# A nanobody against a Bacteroidales PIN domain protein

The target was a PIN domain-containing protein from Bacteroidales, and the binder was a nanobody (VHH) of 113 residues.

Target sequence: MKNSYLLDTHILIWLLDDDDRLSKNIREDIDYFQHLYLVSVESLREIVILQSLNKLSFNRTLDDIVSGLQERMIDIIPTQTNHIRALKNLPVPKINGKTHEEPFDRLLIAQAIADKHILISSDAKFPFYKEYGLHLLVNEK

Starting design: DVQLVESGGGLVQPGGSLRLSCAASESISNLYVVAWYRQGPGEQRELVAVIRNDGRIYYADSVKGRFTISRDNAKNMVYLLMSNLRPEDTAVYYCNRGPRGPWGQGTQVTVSS

Numbering is sequential along each chain, with no antibody scheme applied. All structures and effects on binding were computed predictions, not measurements.

In the starting design, the nanobody's CDR1 residues Y32 and V33 lay against target Q34, with Y32 also reaching target K2 and H35. Framework Y37 and L47 met the target's own Y32. In CDR2, V50 and Y58 covered target F33, while R56 rested on target M73 and formed a salt bridge with D75. In CDR3, the R97 backbone hydrogen-bonded to target Q34, P99 sat against target E28 and Y32, and R100 paired with target E28 and D29.

Mutations always refer to the binder. Each variant was built from the best design so far, the incumbent, and compared with it.

## The charged contacts of CDR2 and CDR3

The predicted effect of R56T was much weaker binding. The variant could not be placed reliably on the target. Threonine is short and neutral, so it probably could neither span target M73 nor pair with D75 as arginine had.

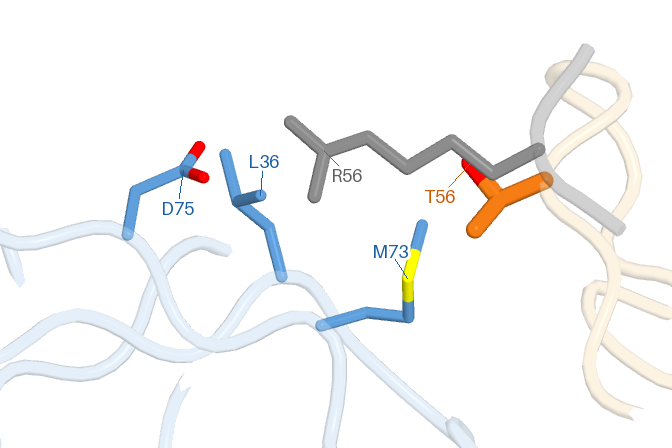
R56T near target L36, M73 and D75, with the old side chain gray, the new one orange and target residues blue. Throughout, dashed lines are the polar contacts of just the one model drawn; only those that persist from model to model count as bonds in the text.

G98I+R100Y was predicted to be strongly unfavorable for binding. Its position on the target was uncertain. Binder G98 had only grazed target Q34, whereas R100 had paired with target E28 and D29. Losing that charge or stiffening CDR3 with isoleucine could each have been responsible.

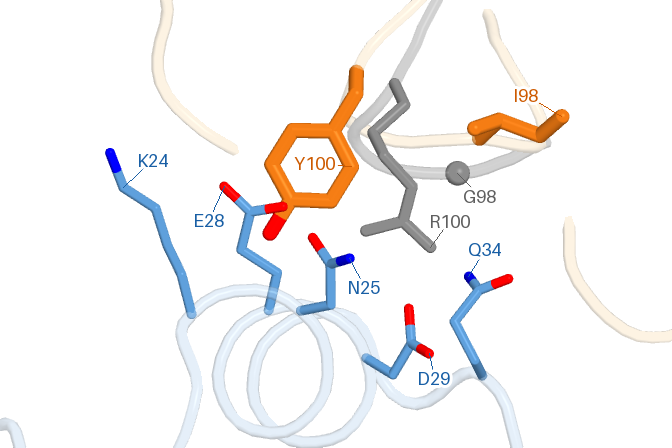
G98I+R100Y laid onto the earlier design's pose, near target N25, E28, D29 and Q34.

## CDR1 and the target's Q34 to L36 stretch

Y32W+Y58M+R100N weakened predicted affinity. No dependable binding mode emerged. The mutations enlarged the CDR1 ring beside target H35, removed a ring from target F33 and M73, and took away the charge facing target E28 and D29. Their effects could not be separated.

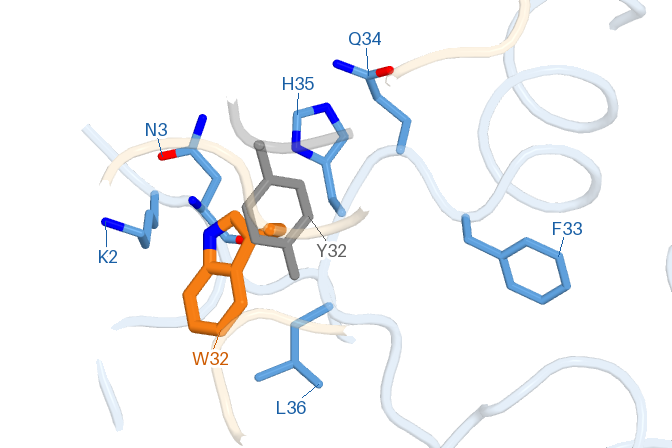
Y32W beside target K2, Q34, H35 and L36.

The Y32L variant was modelled as by far the stronger binder and became the incumbent. Tyrosine had touched target K2, Q34 and H35, while leucine settled against H35 and L36. Neighboring binder V33 switched from target Q34 to F33. The smaller aliphatic side chain apparently let CDR1 sit against more hydrophobic partners.

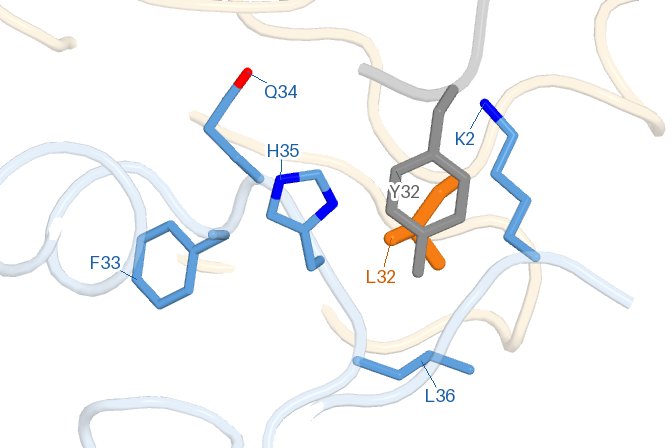
Y32L beside target F33, Q34, H35 and L36.

## CDR3 between target E28 and Q34

Y58K+P99I was predicted to favor complex formation and was carried forward. Binder K58 traded tyrosine's contact with target F33 for a hydrogen bond to the target E71 backbone. I99 stayed against target E28 and Y32 and took over from binder R97 the backbone hydrogen bond to target Q34. Unlike proline, isoleucine has a backbone NH to offer.

Binder R52 and R100 also gained hydrogen bonds to the target backbone, at M73 and N25 respectively. Neither mutation could be credited alone.

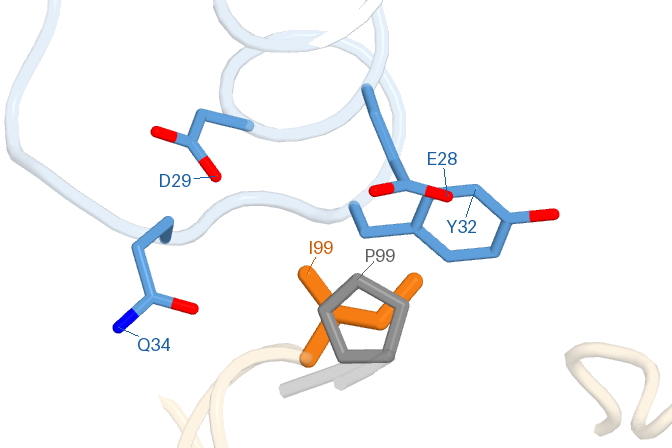
P99I among target E28, D29, Y32 and Q34.

With I99E, computed binding came out much weaker than for the incumbent. Glutamate only brushed target Y32 and Q34, losing the E28 contact and the backbone hydrogen bond. Binder L47 also left target Y32, and new contacts from binder G98 and R100 did not compensate. A negative charge so near target E28 and D29 was probably repelled.

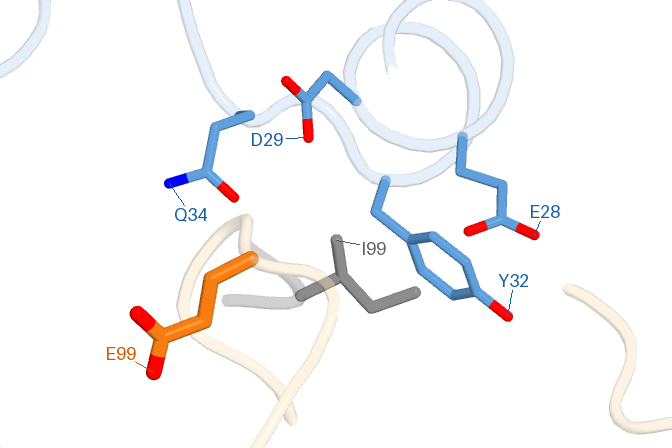
I99E among target E28, D29, Y32 and Q34.

The predicted effect of R97Y+G98D+I99Y was stronger binding, and this variant became the incumbent. Binder Y99 spread across target E28, D29, Y32 and Q34, kept the backbone bond to Q34, and hydrogen-bonded to D29, including its backbone. Tyrosine's broad ring and polar tip plausibly suited this mixed aromatic and acidic surface.

Binder D98 and the Y97 backbone also bonded to target Q34, so the gain could not be assigned to one mutation. Binder K58 picked up target F33, while L47 lost target Y32 and R100 lost its salt bridge to target E28.

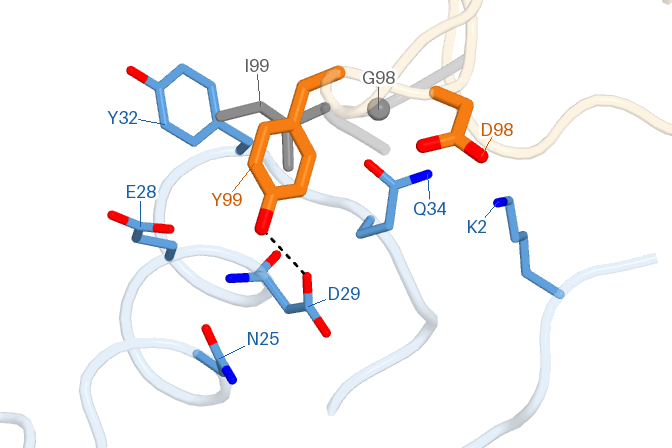
G98D and I99Y near target E28, D29, Y32 and Q34.

Y97Q+Y99L was unfavorable for predicted binding. Binder Q97 lost the backbone bond to target Q34. L99 retained its contacts with target E28, Y32 and Q34 but none with D29. The missing hydroxyl was a plausible cause, though the change at 97 may have contributed.

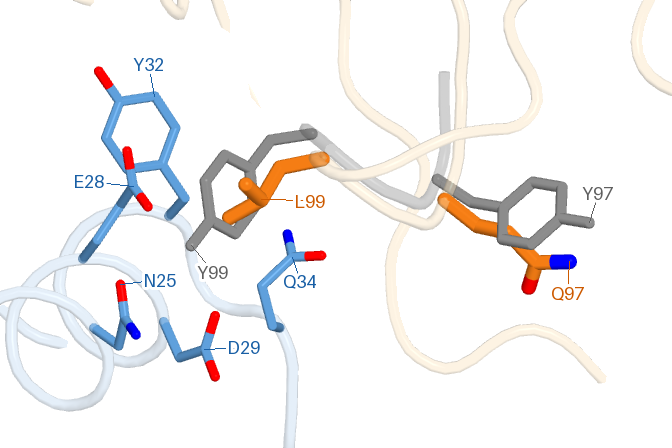
Y97Q+Y99L near target E28, D29, Y32 and Q34.

## CDR2 around target M73 and D75

R56Y sharply weakened predicted affinity. Tyrosine still lay on target M73 and added a hydrogen bond to the target Q70 backbone, but the D75 salt bridge disappeared, and binder K58 left target F33. Together with R56T, this suggested that neither bulk nor a hydroxyl could replace the positive charge.

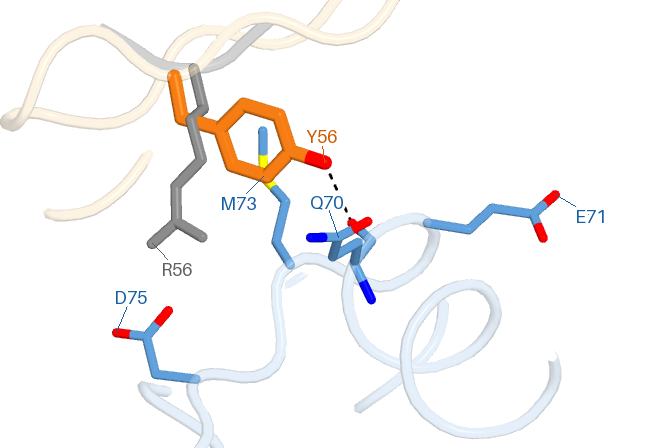
R56Y near target Q70, M73 and D75.

The K58V variant was modelled as neither stronger nor weaker, so lysine stayed. Valine kept the contact with target F33 and added M73. Position 58 seemed to contribute mainly nonpolar surface, which lysine's hydrocarbon stem could also supply.

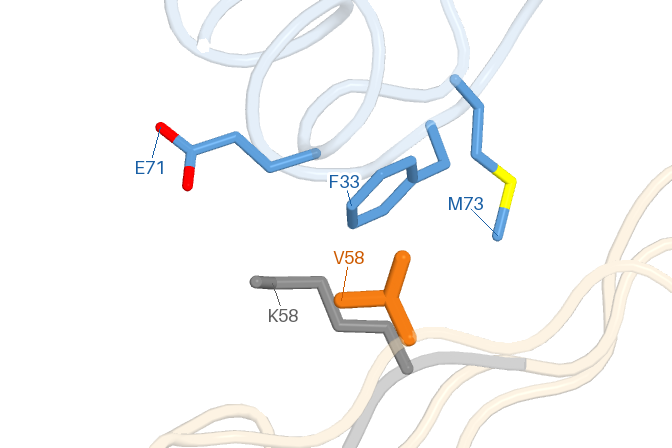
K58V beside target F33, E71 and M73.

L32M+R52T+R56V was predicted to disfavor complex formation strongly. The variant found no trustworthy placement. It replaced the leucine against target H35 and L36, the arginine bonded to the target M73 backbone, and the arginine paired with D75. The last change alone might have sufficed, given the earlier results at 56.

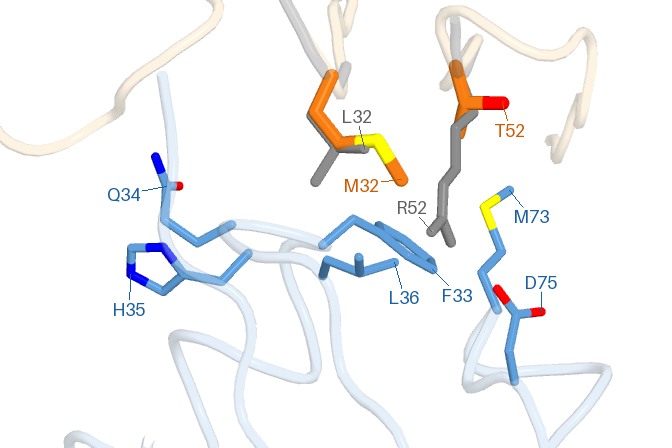
L32M and R52T laid onto the earlier design's pose, near target H35, L36, M73 and D75.

With V33G+R56K+I57L, computed binding came out weaker than for the incumbent. Binder K56 kept the salt bridge to target D75 but lost M73, which position 57 only skimmed before and after. Glycine gave up valine's contact with target F33, and CDR1 formed backbone bonds with target M1. Binder L32 lost target H35, and R52 lost its bond to target M73. Keeping the charge at 56 was not enough here, although the CDR1 rearrangement could also explain the decline.

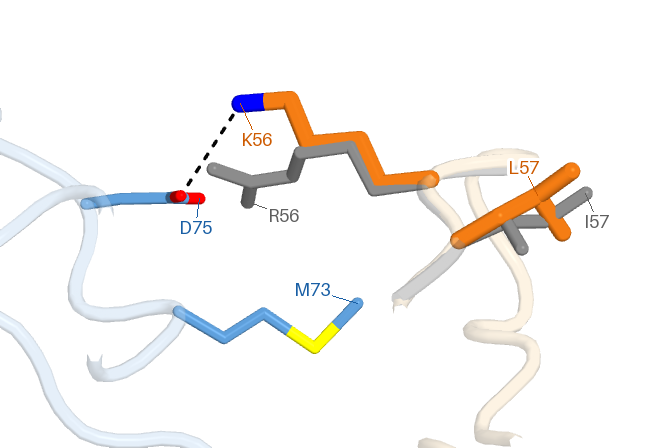
R56K and I57L near target M73 and D75, with the old binder laid onto the new pose.

## The base of CDR3

The predicted effect of Y97E was neither stronger nor weaker binding, and it was not adopted. The backbone hydrogen bond at 97 moved from target Q34 to K2, and binder L47 regained target Y32. Contact through the backbone may explain why such a different side chain was tolerated.

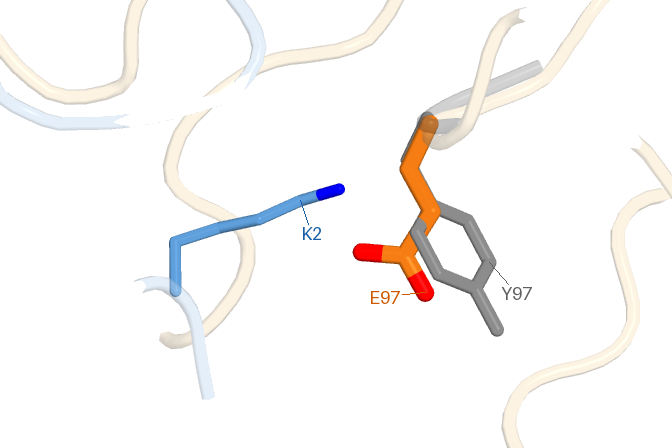
Y97E near target K2.

Y97F was predicted to be neutral for binding, so tyrosine remained. Phenylalanine kept the backbone bond to target Q34, and the hydroxyl appeared dispensable.

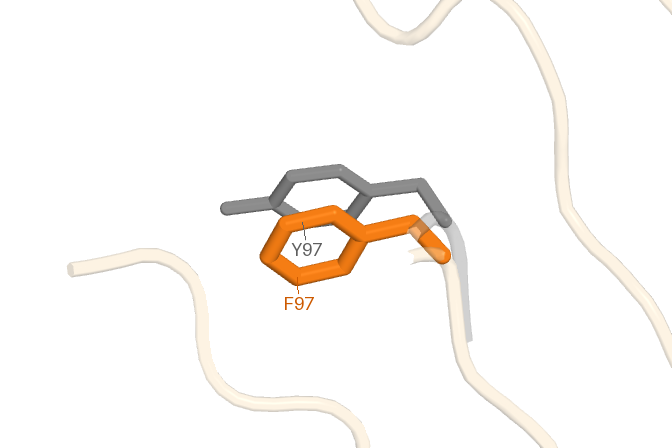
Y97F, with no target residue close enough to be drawn.

## CDR1 and CDR3 on either side of target Q34

L32Y+Y99P greatly weakened predicted affinity. Both positions returned to their starting residues. Binder Y32 touched target Q34, H35 and L36, while P99 met only target Y32 and lost the hydrogen bonds to D29 and Q34. Binder Y37 also left target Y32. Both reversions probably mattered, in line with the earlier variants.

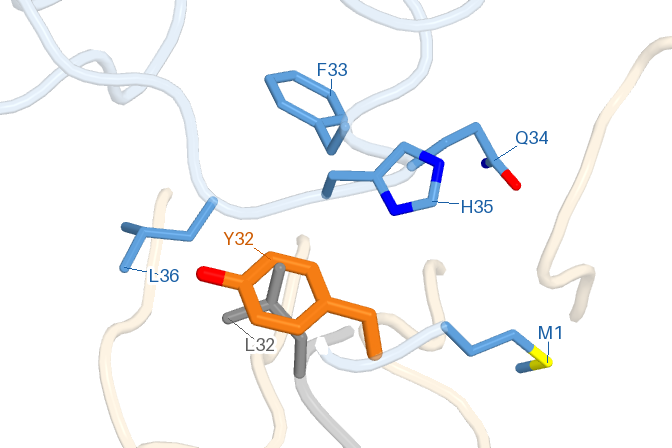
L32Y near target F33, Q34, H35 and L36.

The L32F+V50I+Y99T variant was modelled as much the weaker binder. Binder F32 added target K2 and Q34, and I50 added M73 to its F33 contact. However, T99 reached only target Y32, binder V33 left target F33, and R52 lost its bond to target M73. Threonine was probably too short to replace tyrosine, and the ring at 32 may have displaced CDR1.

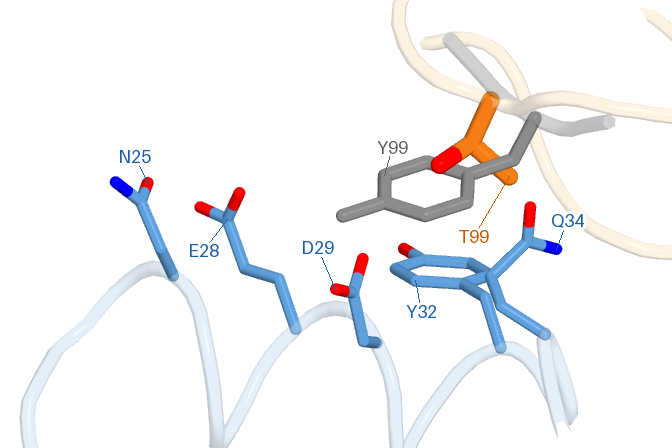
Y99T near target E28, D29, Y32 and Q34.

R100S was predicted to disfavor complex formation. Arginine had formed a salt bridge with target D29, whereas serine made no consistent contact. This acidic patch appeared to reward a long, positively charged side chain.

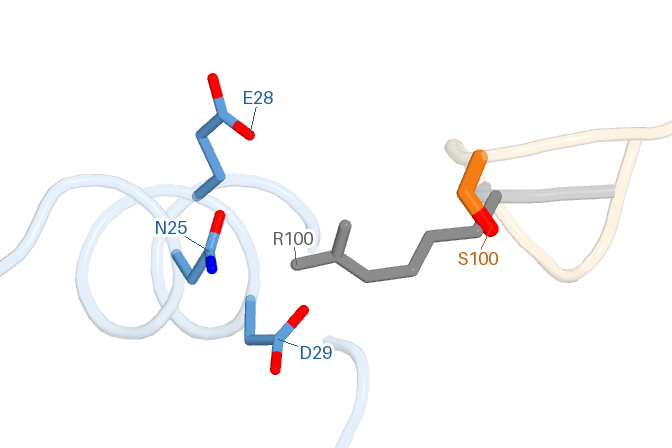
R100S near target N25, E28 and D29.

## What the target wants from a binder

The best design overall carried Y32L+Y58K+R97Y+G98D+P99Y. It was predicted to bind far better than the start, with a confidently modelled interface.

Final design: DVQLVESGGGLVQPGGSLRLSCAASESISNLLVVAWYRQGPGEQRELVAVIRNDGRIKYADSVKGRFTISRDNAKNMVYLLMSNLRPEDTAVYYCNYDYRGPWGQGTQVTVSS

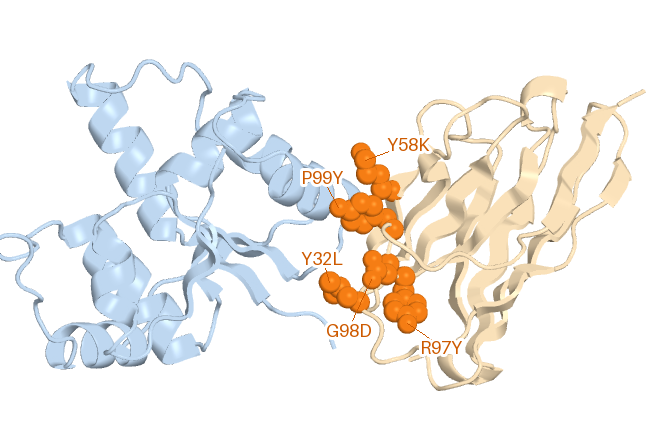
The final complex, with the target pale blue, the binder pale orange and side chains that differ from the start as orange spheres.

The predictions favored a hydrophobic center flanked by positive charges. Leucine at binder 32 fitted target H35 and L36, while binder V33, L47 and V50 gathered around target F33, and Y37 met target Y32. Arginine was favored at binder 56, for target M73 and D75, and at 100, for target D29. Binder R52 added a bond to the target M73 backbone, though it was never changed alone.

At binder 99, the best design used tyrosine to span target E28 to Q34 and hydrogen-bond to D29, supported by binder D98 bonding to target Q34. Positions 58 and 97 were more permissive, accepting lysine or valine and tyrosine, phenylalanine or glutamate, respectively.

The predictions argued against neutral residues at 56 or 100, glutamate at 99 and tyrosine at 32. Other aromatics at 32, and leucine, threonine or proline in place of Y99, also fared poorly, but only in combination with other mutations.